The starting design is a nanobody with no settled place on its target, a STAS domain-containing protein from Amycolatopsis magusensis: the model cannot dock it with confidence. Every structure and every change in binding described here is a computer prediction, not a lab measurement.

The target sequence: MNTLTVATKTSSEGAVLVVAGDLDFASAPLVREALEGVQVTAGQSLVLDLGGMTFCDSGGLTALVAARHQAVEAGAEIVLAAVPEHTRRILKLVGLESLFVLRPQA

The starting nanobody: QVQLQESGGGLVQAGGSLRLSCAASAAIDPIAVMGWYRQAPGKERAAAAAALSEDFTVAADSVKGRFTISRDNAKNTVYLQMNSLKPEDTAVYYCAALELSPGLVRYWGQGTQVTVSS

Backbone model:
């Protein structure tokens, strides 16, 4: 079990949430709480850096989709960076991969 | 062993509506992803909408605003309300349940045909 941490970085280009640890049903609220403190606008990007994420289940997927909803409502791009291979496979199999821009690095 | 059974497909004119239902033969893990996938002739099966929980859903951009997925865990059932149907929505629609932990377990329905005439 790896405790989830979320660190927020902001700039003129938008926001980056650095997610590390296990992203699951119990920890997903931490991502949602971090999102409440983030404001992005049209032309900006909301980036989730998942390079430190060690586990993701369907509860964790809800947090990723919540980030997407917030970005889309603001007219911003939603990006998943450094997605672990296991999680990327899950996204493909559930049909969610196309909802995000995927980058190898944040 | 869980089986999924779709119903509600059929022939409808463009602009019309259909409601698909998918009943599971046994309880599905509440944290499983349930969704509707569709396959048009000559194309690969693609996700149309998914319910990550009773309260958290997502839809493909091509159907957003027209299709609404909902799930009722107490009835082991997921629904797809399809409004403002277009000829390009013509496809076989499949219900699926995916349990993601500890490994991926997938259950597919047999599919229901939706045909939208112009």
């Amino acid at each position: 079990m790896n405790t989830l941490t979320v660190a927020t970085k902001t700039s003129s280009e938008g926001a980056v949430l650095v997610v590390a640890g296990d992203l699951d049903f119990a920890s997903a609220p931490l991502v949602r709480e971090a999102l409440e403190g983030v404001q992005v606008t049209a032309g900006q990007s909301l980036v989730l850096d998942l390079g430190g994420m060690t586990f993701c289940d369907s509860g964790g997927l809800t947090a990723l989709v919540a980030a997407r909803h917030q970005a889309v409502e603001a007219g911003a791009e939603i990006v998943l960076a450094a997605v672990p291979e296991h999680t990327r496979r899950i996204l493909k199999l559930v049909g969610l991969e196309s909802l995000f821009v995927l980058r190898p690095q944040a | 062993q869980v089986q999924l059974q779709e119903s509600g497909g059929g022939l409808v004119q463009a602009g019309g509506s259909l409601r698909l239902s998918c009943a599971a033969s046994a309880a599905i893990d509440p944290i499983a992803v349930m969704g509707w996938y569709r396959q048009a002739p000559g194309k690969e099966r693609a996700a149309a909408a998914a319910a990550l929980s009773e309260d958290f859903t997502v839809a493909a951009d091509s159907v957003k605003g027209r299709f609404t997925i909902s799930r009722d865990n107490a009835k082991n059932t997921v629904y797809l309300q399809m409004n403002s149907l277009k000829p390009e929505d013509t496809a076989v629609y499949y219900c699926a349940a995916l349990e993601l932990s500890p490994g991926l377990v997938r259950y597919w329905g047999q599919g229901t045909q939706v045909t939208v005439s112009s």

Residues are numbered straight along each chain, with no antibody numbering scheme. Each variant is made from the baseline, the best design so far, and compared with it.

## Asparagine and tyrosine

What do I31N in CDR1 and F56Y in CDR2 do together? Predicted binding is improved, and both edits enter the baseline.

The nanobody now has a defined pose. Its N31 makes a backbone hydrogen bond with target S58, while Y56 lies against the target's helical T62, V65 and A66 and hydrogen-bonds to the backbone there. Tyrosine keeps phenylalanine's ring and adds a hydroxyl, which may suit this partly polar surface, but neither edit can take sole credit.

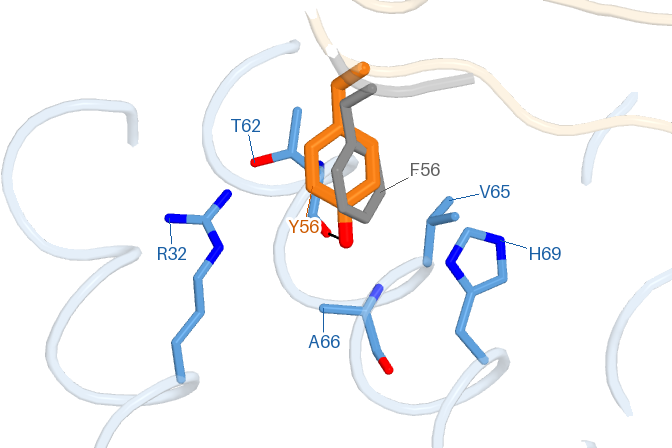
F56Y near target T62, V65 and A66, with the old side chain in gray, the new one in orange and target residues in blue. Dashes in these pictures mark polar contacts in a single prediction; only those that persist from model to model count as bonds in the text.

## Arginine at 52

How does L52R in CDR2 fare? This variant is less likely to bind, by the model.

The binder's L52 rests on target L61, T62 and V65, and with arginine the pose becomes uncertain. A charge is probably hard to bury in this mostly nonpolar patch.

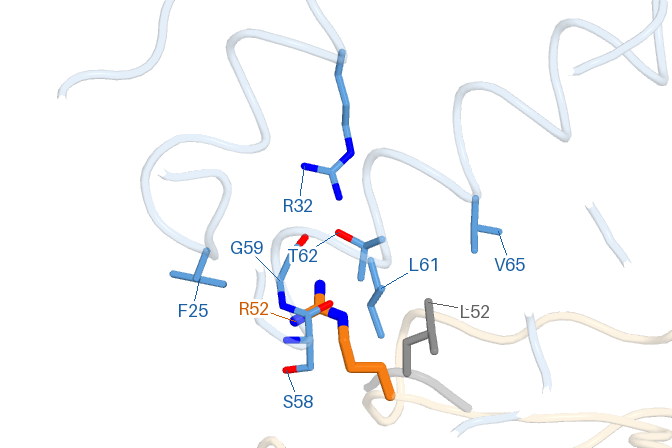
L52R near target L61, T62 and V65, with the variant laid onto the baseline's pose.

## An edit in each loop

What about V33I in CDR1, L52Y in CDR2 and P102K in CDR3? Predicted binding is reduced.

In the baseline, V33 touches target V94, L52 covers target L61, T62 and V65, and P102 has no lasting contact. The variant has no reliable pose, so contacts cannot tell us which edit, or which combination, is responsible.

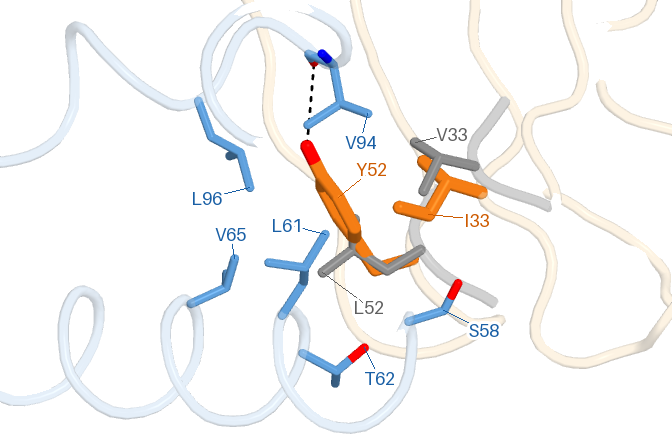
L52Y and V33I near target L61, T62, V65 and V94.

## Moving the tyrosine

Can CDR2 take L52Y with Y56Q? The model rates binding as less likely.

Both original residues lean on target T62 and V65, and after the swap the binder has no clear placement. Glutamine can form hydrogen bonds but lacks tyrosine's broad face, which may be part of the cost.

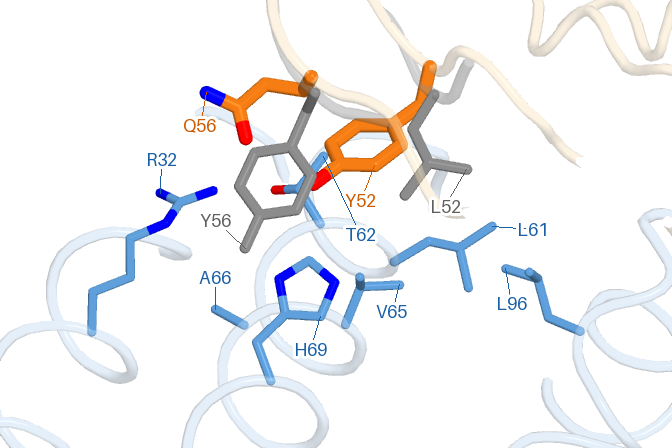
L52Y and Y56Q near target T62, V65 and A66, overlaid on the baseline's pose.

## Arginine in, arginine out

What happens when L52R is paired with R106F in CDR3? Predicted binding falls.

The binder's R106 only grazes target L93, whereas L52 sits firmly on the target helix. The pose is lost, as with L52R alone, so all we learn about phenylalanine is that it offers no rescue.

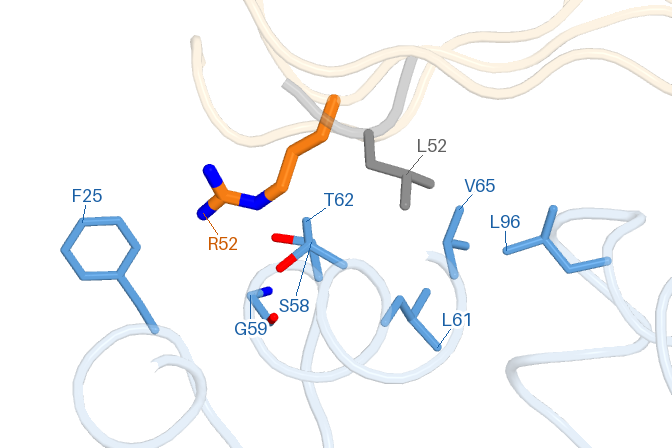
L52R near target L61, T62 and V65, placed on the baseline's pose.

## Positions 58 and 106

And R106F with V58R in CDR2? By the model, this pair is less likely to bind.

The binder's V58 nestles against target V65 and L99, and the variant cannot be placed with confidence. A long, charged residue between those hydrophobic side chains is a plausible cause, though R106F may contribute.

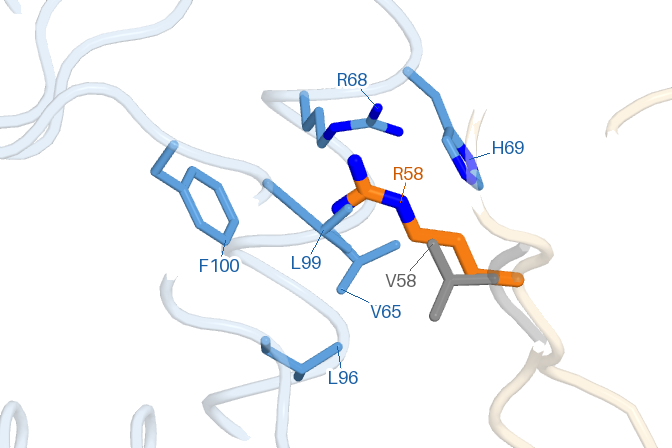
V58R near target V65, L96 and L99, superimposed on the baseline's pose.

## Polar residues in CDR3

What if two CDR3 leucines go, through L100S and L104D? Predicted binding is essentially unchanged, so the baseline stays.

Where L100 touches target S58 and I90, serine meets target F55 and D57 and hydrogen-bonds to the backbone of C56. D104 keeps only a trace of leucine's contact with target L93. Elsewhere, binder V33, Y37 and A50 gain contacts with target S58, L93 and V94 respectively, while binder V58 leaves target L99. The gains and losses seem to cancel.

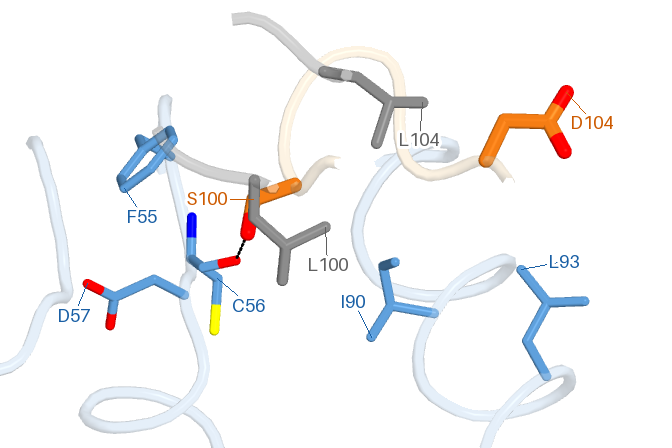
L100S and L104D near target C56, D57, I90 and L93, with the old binder laid onto the new pose.

## Two asparagines

How do Y56N and L100N compare with the baseline? They reduce predicted binding.

The edits remove the ring on target T62, V65 and A66 and the leucine on target S58 and I90, and no dependable pose remains. Short amides may cover too little surface to hold both loops in place.

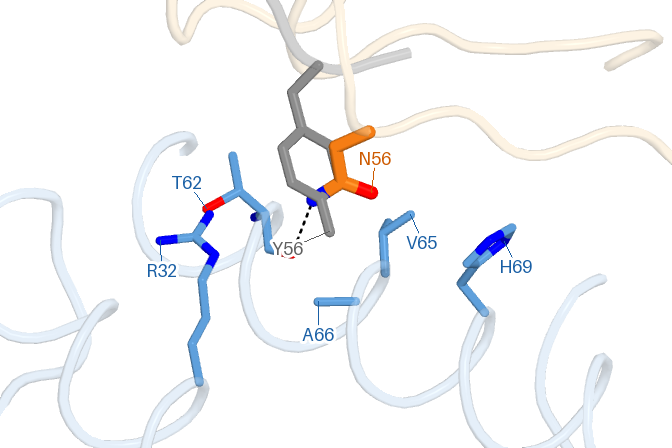
Y56N near target T62, V65 and A66.

## Arginine at 56

What does Y56R do alone? It makes binding less likely in the model.

Tyrosine's packing and hydrogen bonds along the target helix give way to an uncertain pose. Arginine is also large and can donate hydrogen bonds, so the flat, uncharged ring is probably what this spot prefers.

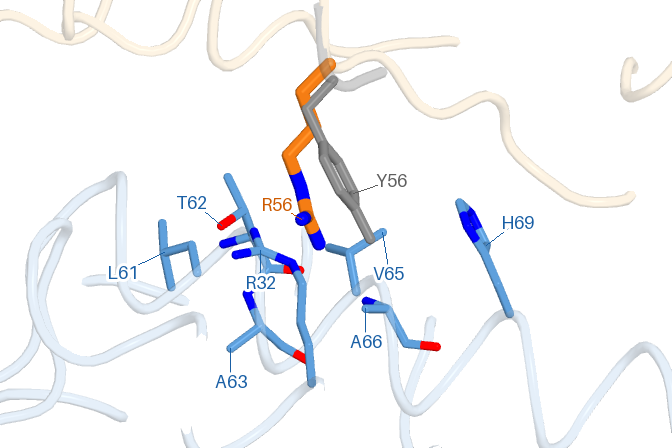
Y56R near target R32, T62, V65 and A66, laid onto the baseline's pose.

## Valine, alanine and glutamine

What comes of combining L52V, Y56A and L100Q? Predicted binding is reduced.

Two edits shrink the side chains covering target T62 and V65, and the third puts a polar group where leucine meets target I90. The model finds no convincing placement, perhaps because so much nonpolar surface disappears at once.

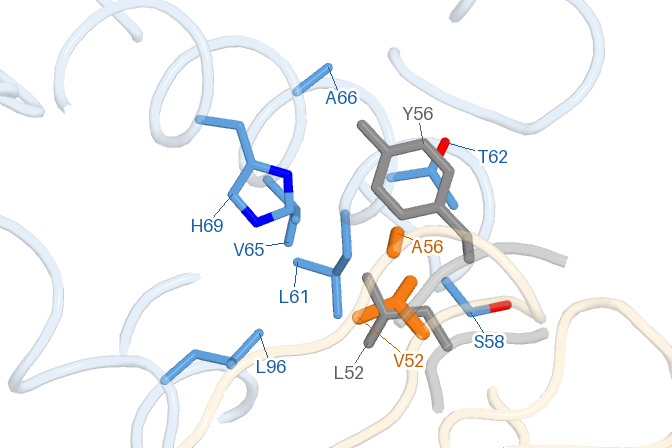
L52V and Y56A near target L61, T62, V65 and A66.

## Two lysines

How does the binder respond to Y56K and R106K? It is less likely to bind, according to the model.

The pose again becomes unreliable. R106K keeps the charge at a position that just brushes target L93, so losing the ring on target T62, V65 and A66 is the likelier cause, in line with Y56R.

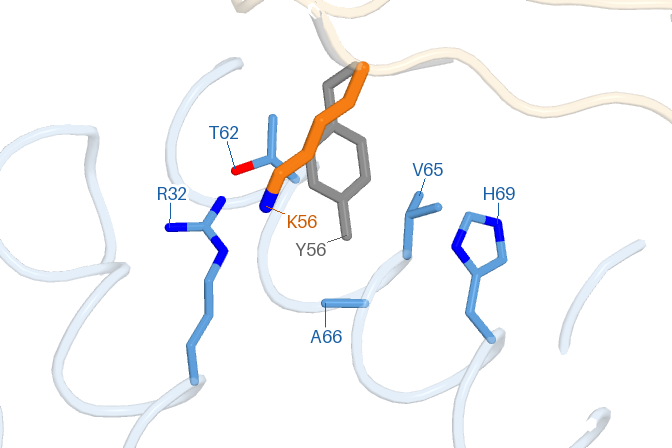
Y56K near target T62, V65 and A66, overlaid on the baseline's pose.

## Histidine at 100

Can L100H stand in for the CDR3 leucine? Predicted binding drops.

Leucine fits against target S58 and I90, while the histidine variant has no settled position. Polarity alone is an unlikely explanation, since serine is tolerated alongside L104D. The rigid ring may simply fit poorly.

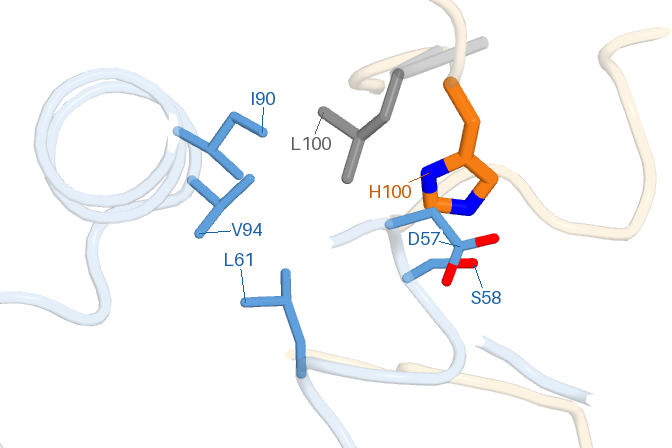
L100H near target D57, S58 and I90, placed on the baseline's pose.

## Tyrosine, glycine and lysine

What happens when L52Y and P102K come with D55G in CDR2? Predicted binding is improved, and all three edits are carried forward.

Y52 keeps leucine's contacts with target L61, T62 and V65 and also reaches L96. Binder S53 now hydrogen-bonds to target T62, and binder E54 forms a salt bridge with target R32. Binder L100 gains target L61, while binder V33 loses target V94.

Positions 55 and 102 make no lasting contact before or after. Because the earlier L52Y variants kept D55, one reading is that glycine's flexible backbone lets CDR2 settle around the larger ring.

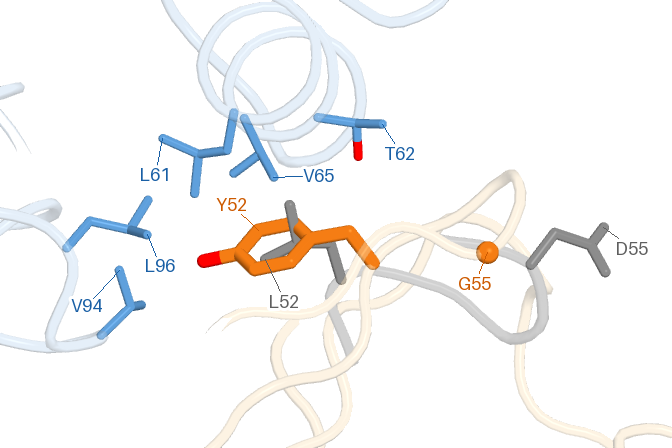
L52Y and D55G with target L61, T62, V65 and L96.

## Methionine and tyrosine

What do N31M and L100Y do to this baseline? The model finds the variant less likely to bind.

M31 keeps asparagine's contact with target F25 and its backbone hydrogen bond with target S58. Y100 retains target D57 and I90 and hydrogen-bonds to the backbone of C56, but gives up S58 and L61. Binder L104 picks up target I90. The loss of leucine's fit against the helix may outweigh these gains, though N31M cannot be excluded.

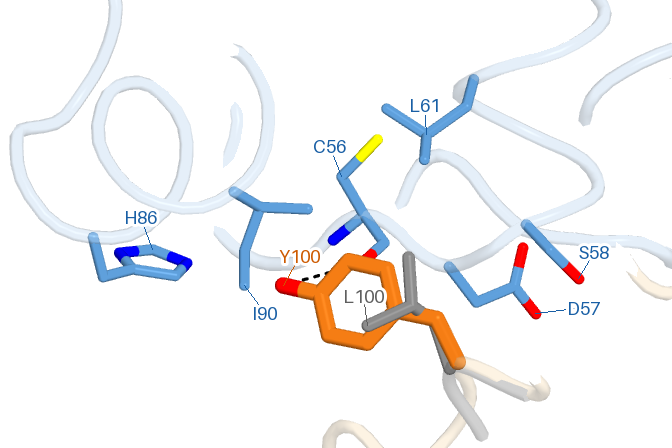
L100Y near target C56, D57, L61 and I90.

## Arginine at 100

How does L100R fare, with the target's acidic D57 close by? Predicted binding is sharply reduced.

Leucine touches target D57, S58, L61 and I90, and replacing it leaves no trustworthy pose. A nearby opposite charge does not guarantee a salt bridge, and arginine is probably too long and too charged for the space beside L61 and I90.

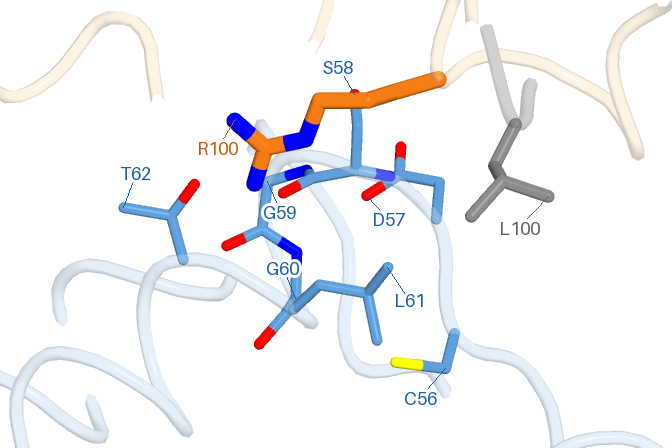
L100R near target D57, S58 and L61, laid onto the baseline's pose.

## Isoleucine at 33

What does V33I do on its own? Predicted binding is greatly improved, and this variant becomes the baseline.

Valine skims target S58, and isoleucine, one carbon larger, lightly touches target L61 too. Binder L100 also gains a backbone-to-backbone hydrogen bond with target S58. Isoleucine may help seat CDR3, but these small shifts do not fully explain so large a gain.

This design differs from the earlier V33I, L52Y and P102K variant only by D55G. In this combination, then, the glycine is decisive without any steady target contact of its own.

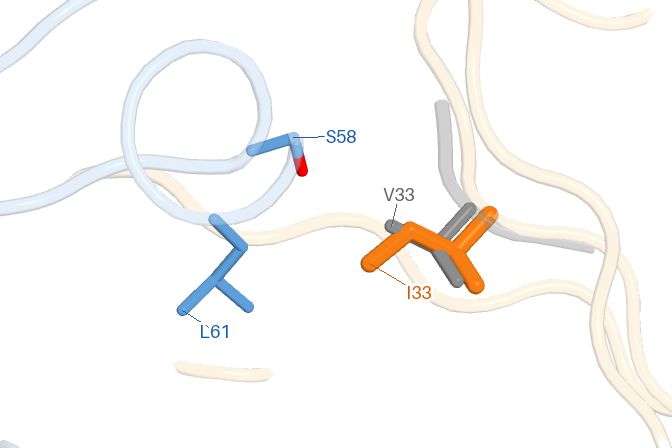
V33I beside target S58 and L61.

## Leucine and tyrosine

What about S53L in CDR2 with R106Y in CDR3? This variant is far less likely to bind, by the model.

Serine's hydrogen bond to target T62 gives way to a backbone one, and L53 presses on target F25 and T62. Y106 contacts target L93, as arginine does. Meanwhile binder L98 loses target V94, and binder L100 loses its backbone bond with target S58. Added bulk at either edited position may unseat CDR3.

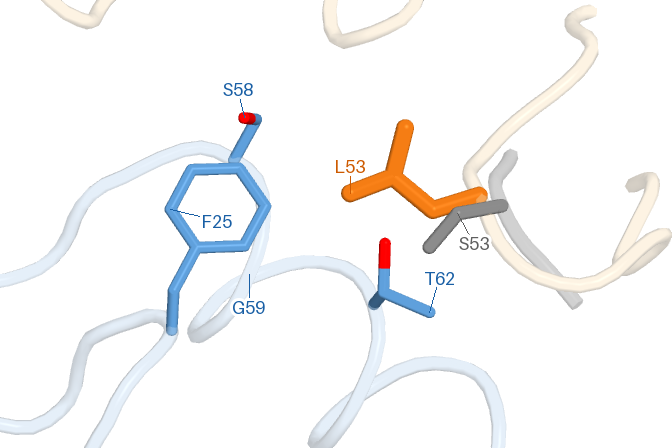
S53L near target F25, S58 and T62.

## Alanine at 58

What if V58A joins S53L and R106Y? Predicted binding again falls far below the baseline.

L53 lies against target S58 and T62, and Y106 stays on target L93. Valine's packing with target V65, L96 and L99 dwindles to alanine's faint touch on the last two. Binder L98 gains target L93, but binder N31 leaves target F25, and L100's backbone bond is again missing. The other two edits already cause a large drop, so alanine's share is unclear.

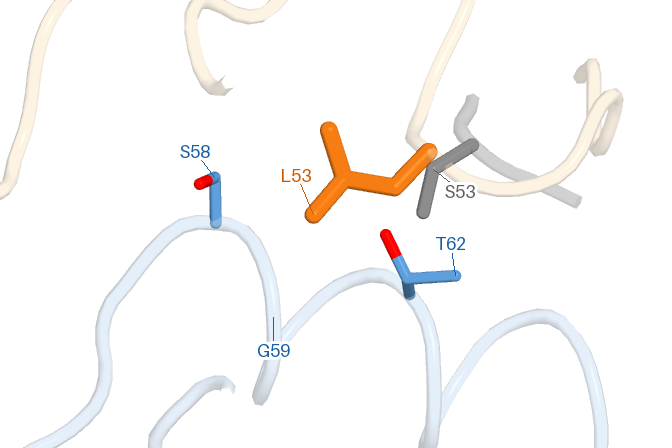
S53L near target S58, G59 and T62.

## What this target wants

The best design carries I31N, V33I, L52Y, D55G, F56Y and P102K. It has a confidently modelled interface, and its predicted binding is greatly improved over the start.

Its sequence: QVQLQESGGGLVQAGGSLRLSCAASAAIDPNAIMGWYRQAPGKERAAAAAAYSEGYTVAADSVKGRFTISRDNAKNTVYLQMNSLKPEDTAVYYCAALELSKGLVRYWGQGTQVTVSS

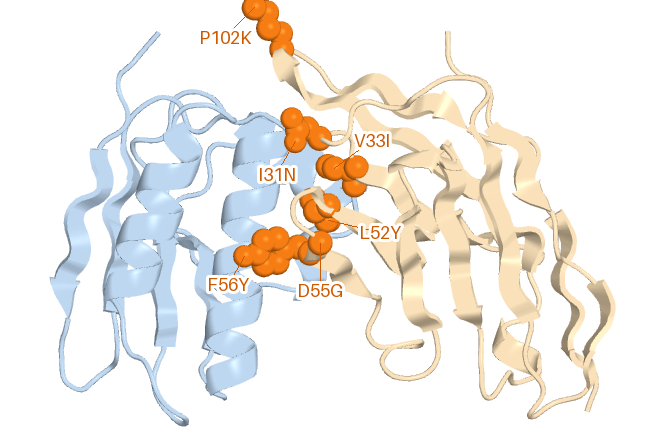
The final complex, with the target in pale blue, the binder in pale orange and side chains that differ from the start as orange spheres.

The predictions favor a CDR2 that covers the target's largely nonpolar helical surface, with Y52 on L61, T62, V65 and L96, Y56 on T62, V65, A66 and H69, and V58 on V65, L96 and L99. Polar contacts border this patch: binder S53 with target T62, binder E54 with target R32, and the backbone of binder T57 with target H69. Glycine at 55 supports the combination of tyrosine at 52 and isoleucine at 33.

In CDR3, they favor leucine at 100, fitted against target D57, L61 and I90 with its backbone bonded to S58. Binder L98, L104 and R106 cover the target patch of I90, L93 and V94, although position 104 can turn polar together with L100S in an earlier baseline. Binder N31 rests on target F25, and framework Y37 hydrogen-bonds to the backbone of target L93.

The clearest things to avoid are arginine at 52, 56 or 100 and histidine at 100, each of which reduces predicted binding on its own. Removing the ring at 56, replacing the valine at 58 and pairing S53L with R106Y also look unfavorable, though that evidence comes mostly from combined edits. Overall, the model favors closely fitting, uncharged side chains at the center of the interface, with charges kept to its edge.